# Side-chain swaps in a minibinder against a Pieridae chemosensory protein

The starting design is a 92-residue helical minibinder modelled against a chemosensory protein from the butterfly family Pieridae.

Target sequence: MFISIITCLLLSPAIFGYDEKYNNVDVDKIISDDTLLLNYINCFLDKGPCDSDFAQDYRDMLPEVIATACGKCTDIQKKNVRKIITVIFEKKTVLAAELQAKYDPESKYQDKIAALMKDD

Starting design: DDAEVEAELAELVAQGDDDYRYLIFLLLQQEALRVQKRVAKARLAELEASGSGSEEEIEKVKEKIRMANRFIKKTKRAYRKYKAEVEAKRAQ

The two are predicted to dock like this:
Amino acid sequence: MFISIITCLLLSPAIFGYDEKYNNVDVDKIISDDTLLLNYINCFLDKGPCDSDFAQDYRDMLPEVIATACGKCTDIQKKNVRKIITVIFEKKTVLAAELQAKYDPESKYQDKIAALMKDD
Amino acid sequence: DDAEVEAELAELVAQGDDDYRYLIFLLLQQEALRVQKRVAKARLAELEASGSGSEEEIEKVKEKIRMANRFIKKTKRAYRKYKAEVEAKRAQ
């Protein structure tokens, strides 16, 4: 009984969200700088190195972020993700389609992602 | 079709109103699904022309096309529904 309670607490790290250091990402800089945006996208598509700030961390988080529709994100992180998704789809529609094919090949999470985009 | 989606997208973007953010995303998602469909159709044509594609590979590509069609229809329904909701809210 005591071990079960501790195990449940240790298996619930999602209560705290992703590291708050990601809250301070300058999303506006990324989305306005085409080279920087493409560097991140190419990292996520395995077409280029993950040399940009936190790029490897973001790639490692992508499968879970997509599968949960940012369910473990803080509110600030959700706002940042909505902004990035919109710009990628608007400016880089072909690459957005490639990202969807790589990280959601069976289109299982589109409804959840759409709900994230609808939410304020 | 693509031309209608592009015109509607341009109109909503020009208004610059955050109330349209989800509608804009639904139109963009529809465009991305059409890109996925075109890529899958091109791949299917390659496999059929070569005669060397396995039955399993061909069926996987056909399923991608069917899924894209299904989600395009679903996205169109969501767009119409939410547009009506947004317009009703703004009329108040």
């Amino acid at each position: 009984m005591f071990i079960s309670i501790i195990t449940c607490l240790l298996l619930s790290p999602a209560i705290f969200g992703y590291d708050e250091k990601y809250n301070n990402v300058d999303v506006d800089k990324i989305i306005s700088d085409d080279t920087l945006l493409l560097n991140y996208i190419n990292c996520f598509l395995d077409k280029g190195p993950c040399d940009s700030d936190f790029a490897q961390d973001y790639r490692d988080m992508l499968p879970e972020v997509i599968a949960t529709a940012c369910g473990k994100c803080t509110d600030i992180q959700k706002k940042n993700v909505r902004k990035i998704i919109t710009v990628i789809f608007e400016k880089k529609t072909v690459l957005a389609a490639e990202l969807q094919a790589k990280y959601d090949p069976e289109s299982k999470y589109q409804d959840k992602i759409a709900a994230l985009m609808k939410d304020d | 079709d693509d031309a209608e989606v592009e015109a509607e997208l341009a109109e909503l973007v020009a208004q610059g109103d955050d109330d349209y953010r989800y509608l804009i995303f639904l139109l963009l998602q529809q465009e991305a699904l059409r890109v996925q469909k075109r890529v899958a159709k091109a791949r299917l044509a390659e496999l059929e022309a070569s005669g060397s594609g396995s039955e399993e590979e061909i069926e996987k590509v056909k399923e991608k096309i069917r899924m894209a069609n299904r989600f395009i229809k679903k996205t169109k329904r969501a767009y119409r529904k939410y547009k009506a909701e947004v317009e009703a809210k703004r009329a108040q």

The binder's second helix supplies most of the interface. Its Y22, F25, L28, A32, V35 and Q36 lie along a largely nonpolar target surface that includes I85, F89, V94, A97, A114 and M117. At one end, binder R21 forms a salt bridge with target D120. From the third helix, binder M67, F71 and K74 meet a polar stretch spanning target E106 to D111.

All structures and outcomes here are computed, not measured in an assay. Each variant is compared with the parent sequence, meaning the best design so far.

## Variant 1: F25A

Predicted affinity after F25A stands below that of the parent sequence. The binder's phenylalanine sits among target I85, F89, A114 and M117, and a methyl group probably leaves much of that space empty. The variant cannot be placed reliably on the target, and F25 stays.

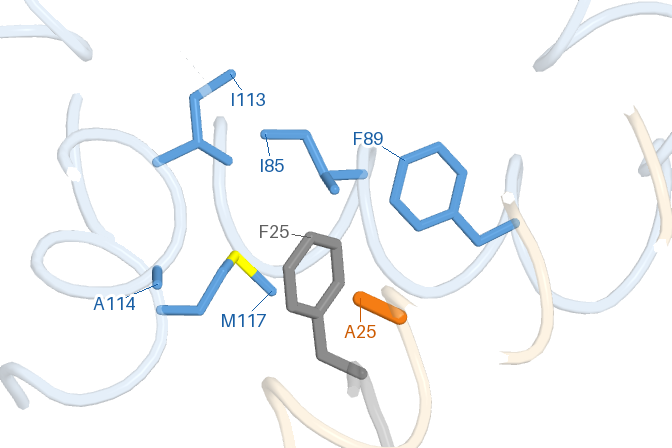
F25A is shown with the old side chain in gray, the new one in orange, and target I85, F89, I113, A114 and M117 in blue. In every panel, a dashed line is a polar contact in that particular model; the text counts only contacts that most of the models share.

## Variant 2: Q36V and K74L

With Q36V and K74L, the binder is predicted to hold the target less tightly. In the parent sequence, Q36 rests on target A97 and K74 pairs with target D111. Leucine cannot keep that salt bridge, but with two swaps and an uncertain binding position, neither can be blamed alone. Both are dropped.

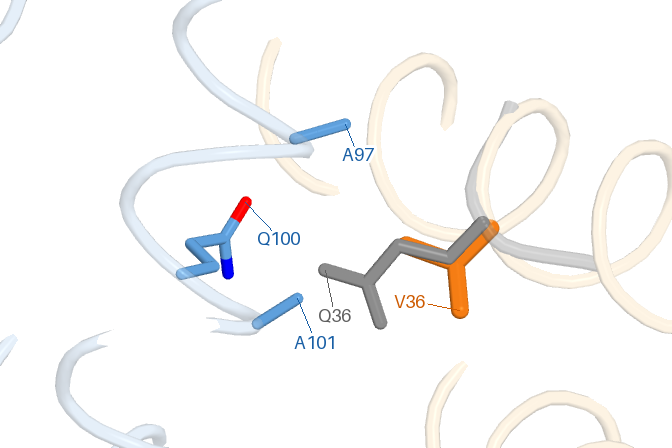
Q36V is laid onto the parent's pose beside target A97, Q100 and A101.

## Variant 3: K74R

K74R has no appreciable effect on predicted binding. Arginine makes the same salt bridge to target D111 as lysine, suggesting that either positive side chain serves. The parent sequence keeps K74.

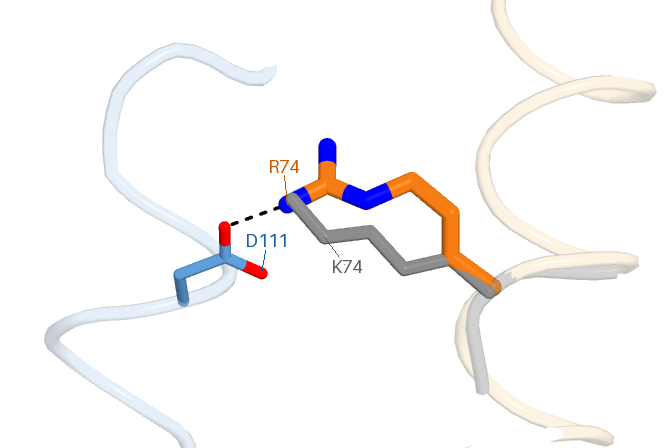
K74R is shown with target D111.

## Variant 4: F25M and F71E

Together, F25M and F71E seem to diminish computed affinity. Flexible methionine replaces the ring in the target's hydrophobic patch, while a carboxylate replaces the ring against target S107 and Q110. No dependable model of the complex emerges, and this pairing cannot separate the two effects. The variant is set aside.

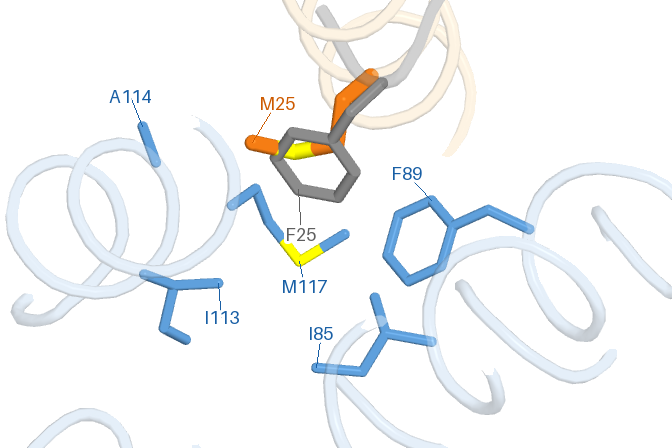
F25M is shown among target I85, F89, I113, A114 and M117.

## Variant 5: V13L and E31K

Think of V13L with E31K as a predicted upgrade to binding. Binder V13 and E31 only graze target E90 and T93, respectively, whereas L13 and K31 settle against them. Longer reach may help, as may a positive charge in the region of the acidic target E90. Both swaps enter the parent sequence, their separate contributions unresolved.

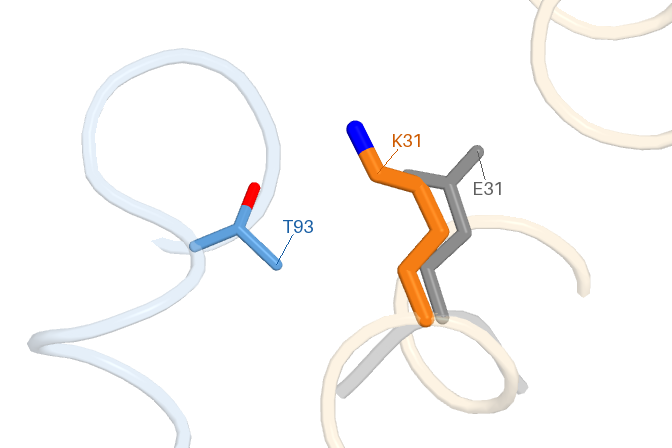
E31K is shown beside target T93.

## Variant 6: F71E

Modelled binding of the target improves after F71E alone. Glutamate keeps the contacts with target S107 and Q110, but sits near the negative target D111, and binder T75 loses a hydrogen bond to target Q110. The contacts do not explain the gain, although a polar residue may suit this polar edge. E71 is carried forward.

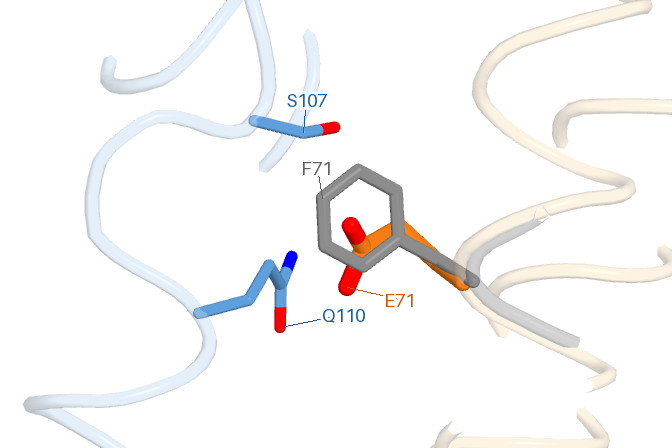
F71E is shown with target S107 and Q110.

## Variant 7: Y22K and F25K

Expected affinity after Y22K and F25K stands far below that of the parent sequence. Between them, the two binder rings cover target I85, A114, M117 and K118. Lysines would bring charge onto a mostly nonpolar surface and close to a target lysine, a likely penalty, though the variant has no trustworthy pose. Both rings stay.

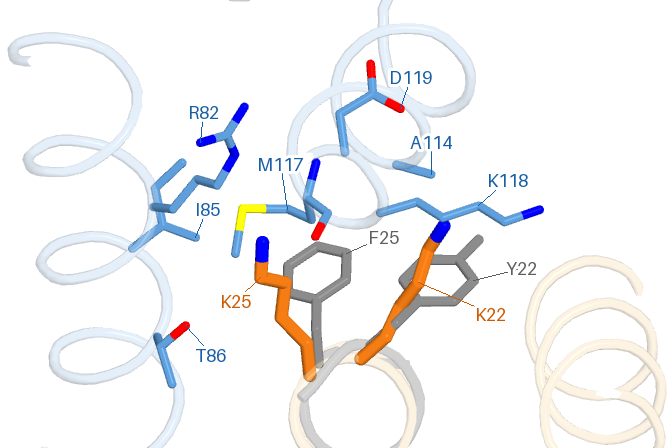
Y22K and F25K are laid onto the parent's pose near target residues including I85, A114, M117 and K118.

## Variant 8: K31Y

With K31Y, the binder is predicted to bind far less tightly. Binder K31 lies against target T93, while the tyrosine variant's placement is uncertain. A rigid, bulky ring may fit poorly where a flexible charged chain is accommodated, so K31 is retained.

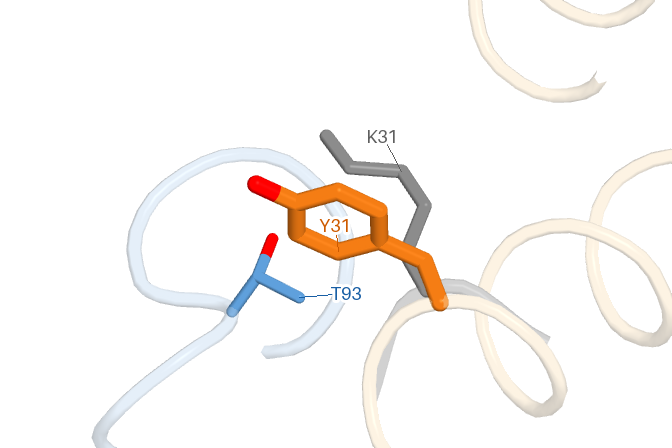
K31Y is shown next to target T93.

## Variant 9: K31A

K31A weakens predicted binding. Alanine hardly reaches target T93, and binder R21 loses its hydrogen bond to the backbone of target D119. Taken with the tyrosine result, this suggests that lysine offers a useful mix of length, flexibility and charge. It stays.

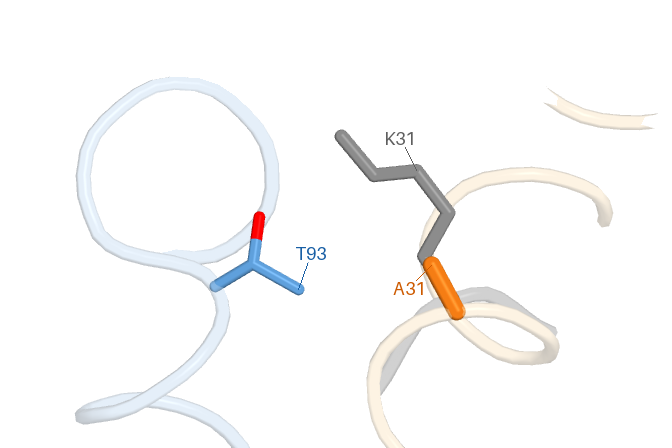
K31A is shown with target T93.

## Variant 10: R21Y and A32I

R21Y with A32I seems to lower modelled affinity. Binder R21 pairs with target D120 and hydrogen-bonds to the backbone of target M117 and D119. Tyrosine trades these links for hydrogen bonds to target T86 and the backbone of R82 and K83, plus packing against R82 and M117. Binder I32 adds target A96 to its neighbors F89 and A97.

Elsewhere, binder Q29 switches from target Q110 to Q100, and the third helix loses contact with target E106 and S107. Either swap could be responsible, and neither is kept.

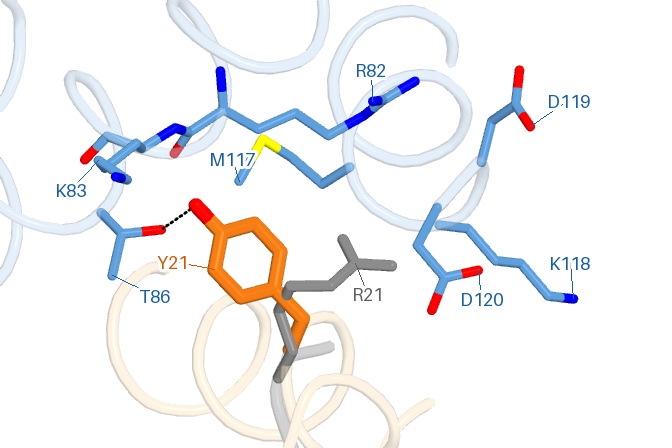
R21Y is shown among target residues including R82, K83, T86, M117, D119 and D120.

## Variant 11: L28K and E71W

Think of L28K with E71W as a large downgrade to predicted binding. Binder L28 rests on target F89 and E90, so lysine may bury a charge against an aromatic ring. Tryptophan may also crowd target S107 and Q110. Without a reliable pose, both explanations remain tentative, and the parent sequence is unchanged.

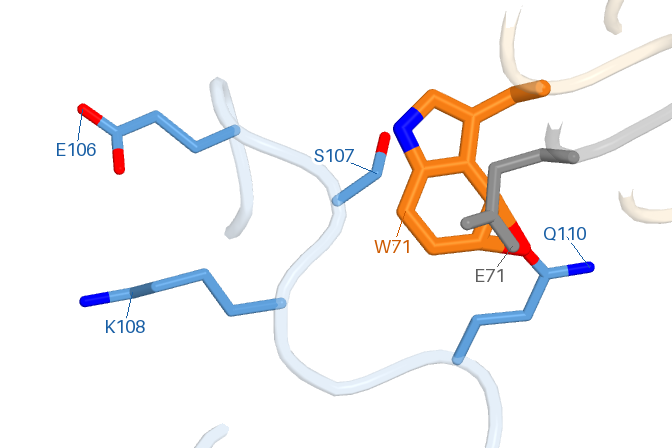
E71W is shown near target E106, S107, K108 and Q110.

## Variant 12: F25L

Computed binding deteriorates sharply after F25L. In this parent sequence, F25 touches target I85, A114 and M117, and the leucine variant finds no convincing placement. Since leucine is also hydrophobic, the ring's size and flat shape probably matter. F25 stays.

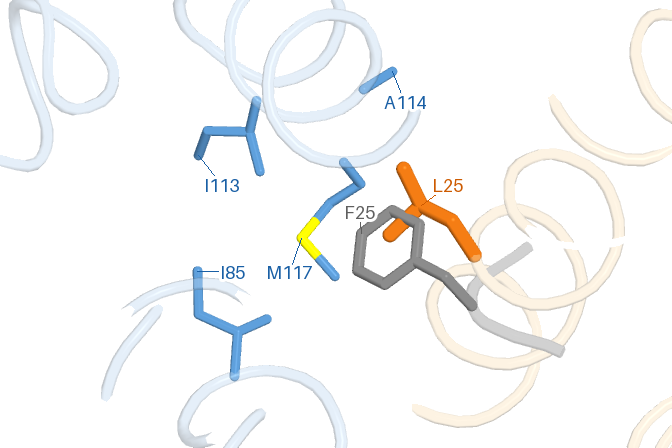
F25L is shown among target I85, I113, A114 and M117.

## Variant 13: A32V

Predicted affinity after A32V stands far above that of the parent sequence. Valine keeps target F89 and A97 and also reaches A96, plausibly filling a small hydrophobic gap, although binder Q36 loses a hydrogen bond to target Q100. Isoleucine reaches the same residues in variant 10, so that loss may reflect its extra bulk or the accompanying R21Y. V32 is carried forward.

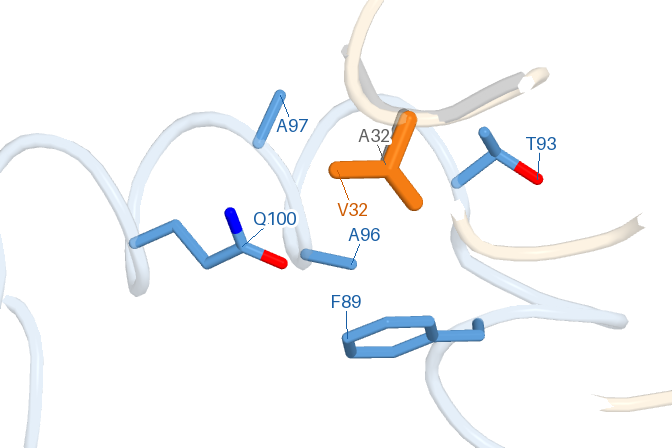
A32V is shown with target F89, T93, A96, A97 and Q100.

## Variant 14: E71Q

With E71Q, the binder is expected to bind about as tightly as before. Glutamate leans on target Q110, while glutamine only brushes it. Neither the negative charge nor close packing appears essential here. The parent sequence keeps E71.

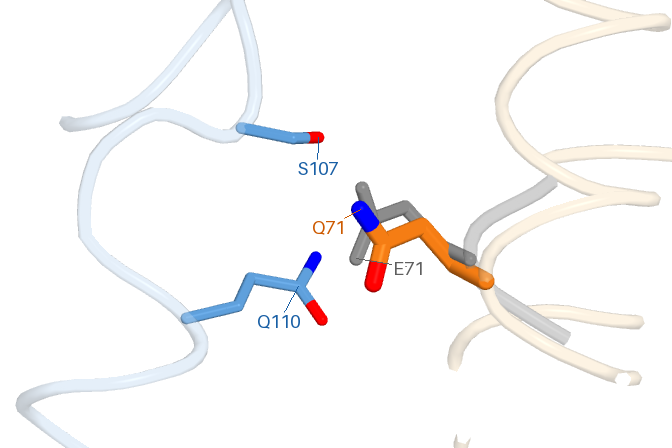
E71Q is shown beside target S107 and Q110.

## Variant 15: D18L and E71D

D18L with E71D has little effect on predicted binding. Binder L18 removes a negative charge near target D120 but makes no lasting contact. Binder D71 still touches target Q110 and adds a hydrogen bond to S107, which binder M67 no longer contacts. These changes may be minor or may cancel, and neither swap is kept.

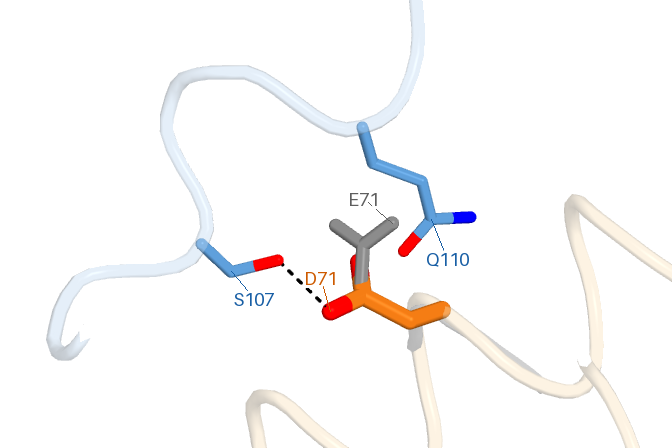
E71D is shown with target S107 and Q110.

## Variant 16: D18N and R21Y

D18N with R21Y seems to diminish computed affinity. Binder N18 removes the like-charge pairing with target D120 without gaining a stable partner. Binder Y21 touches target M117 and hydrogen-bonds to T86 and the R82 backbone, but arginine's salt bridge and backbone bonds are gone. Binder Y22 also loses target A114, and binder M67 loses target S107.

Both variants containing R21Y fall behind, which points toward the lost arginine, though neither isolates it. The parent sequence stands.

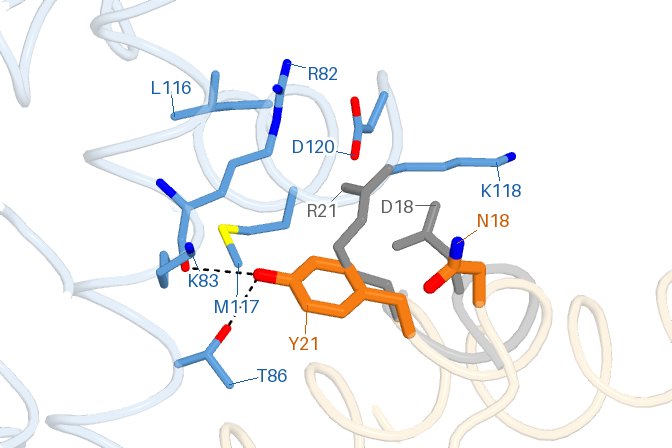
R21Y and D18N are shown near target residues including R82, T86, M117 and D120.

## The resulting design

The best design is variant 13, which carries V13L, E31K, A32V and F71E. Its predicted binding is far better than that of the starting design, and its interface is modelled with confidence.

Final sequence: DDAEVEAELAELLAQGDDDYRYLIFLLLQQKVLRVQKRVAKARLAELEASGSGSEEEIEKVKEKIRMANREIKKTKRAYRKYKAEVEAKRAQ

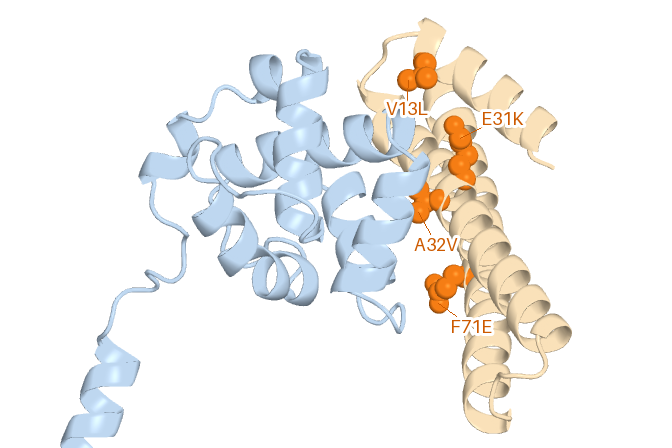
The whole final complex is shown with the target in pale blue, the binder in pale orange, and side chains that differ from the start as orange spheres.

## What this target wants from a binder

The predictions favor a helix with a closely fitted hydrophobic face. Binder position 25 does best with phenylalanine against target I85, F89, A114 and M117, and position 32 with valine against target F89, A96 and A97. Binder Y22 and L28 extend that face, though the evidence for them comes only from paired swaps.

Around this core, the predictions favor binder K31 on target T93, kept alongside L13, and probably R21 reaching target D120 and the nearby backbone. Binder position 74 accepts lysine or arginine opposite target D111. Position 71 does better with glutamate than phenylalanine, and glutamine serves about equally well.

The changes to avoid, on these predictions, are a smaller side chain at binder position 25, lysines on the hydrophobic face, alanine or tyrosine at 31, and probably tyrosine at 21.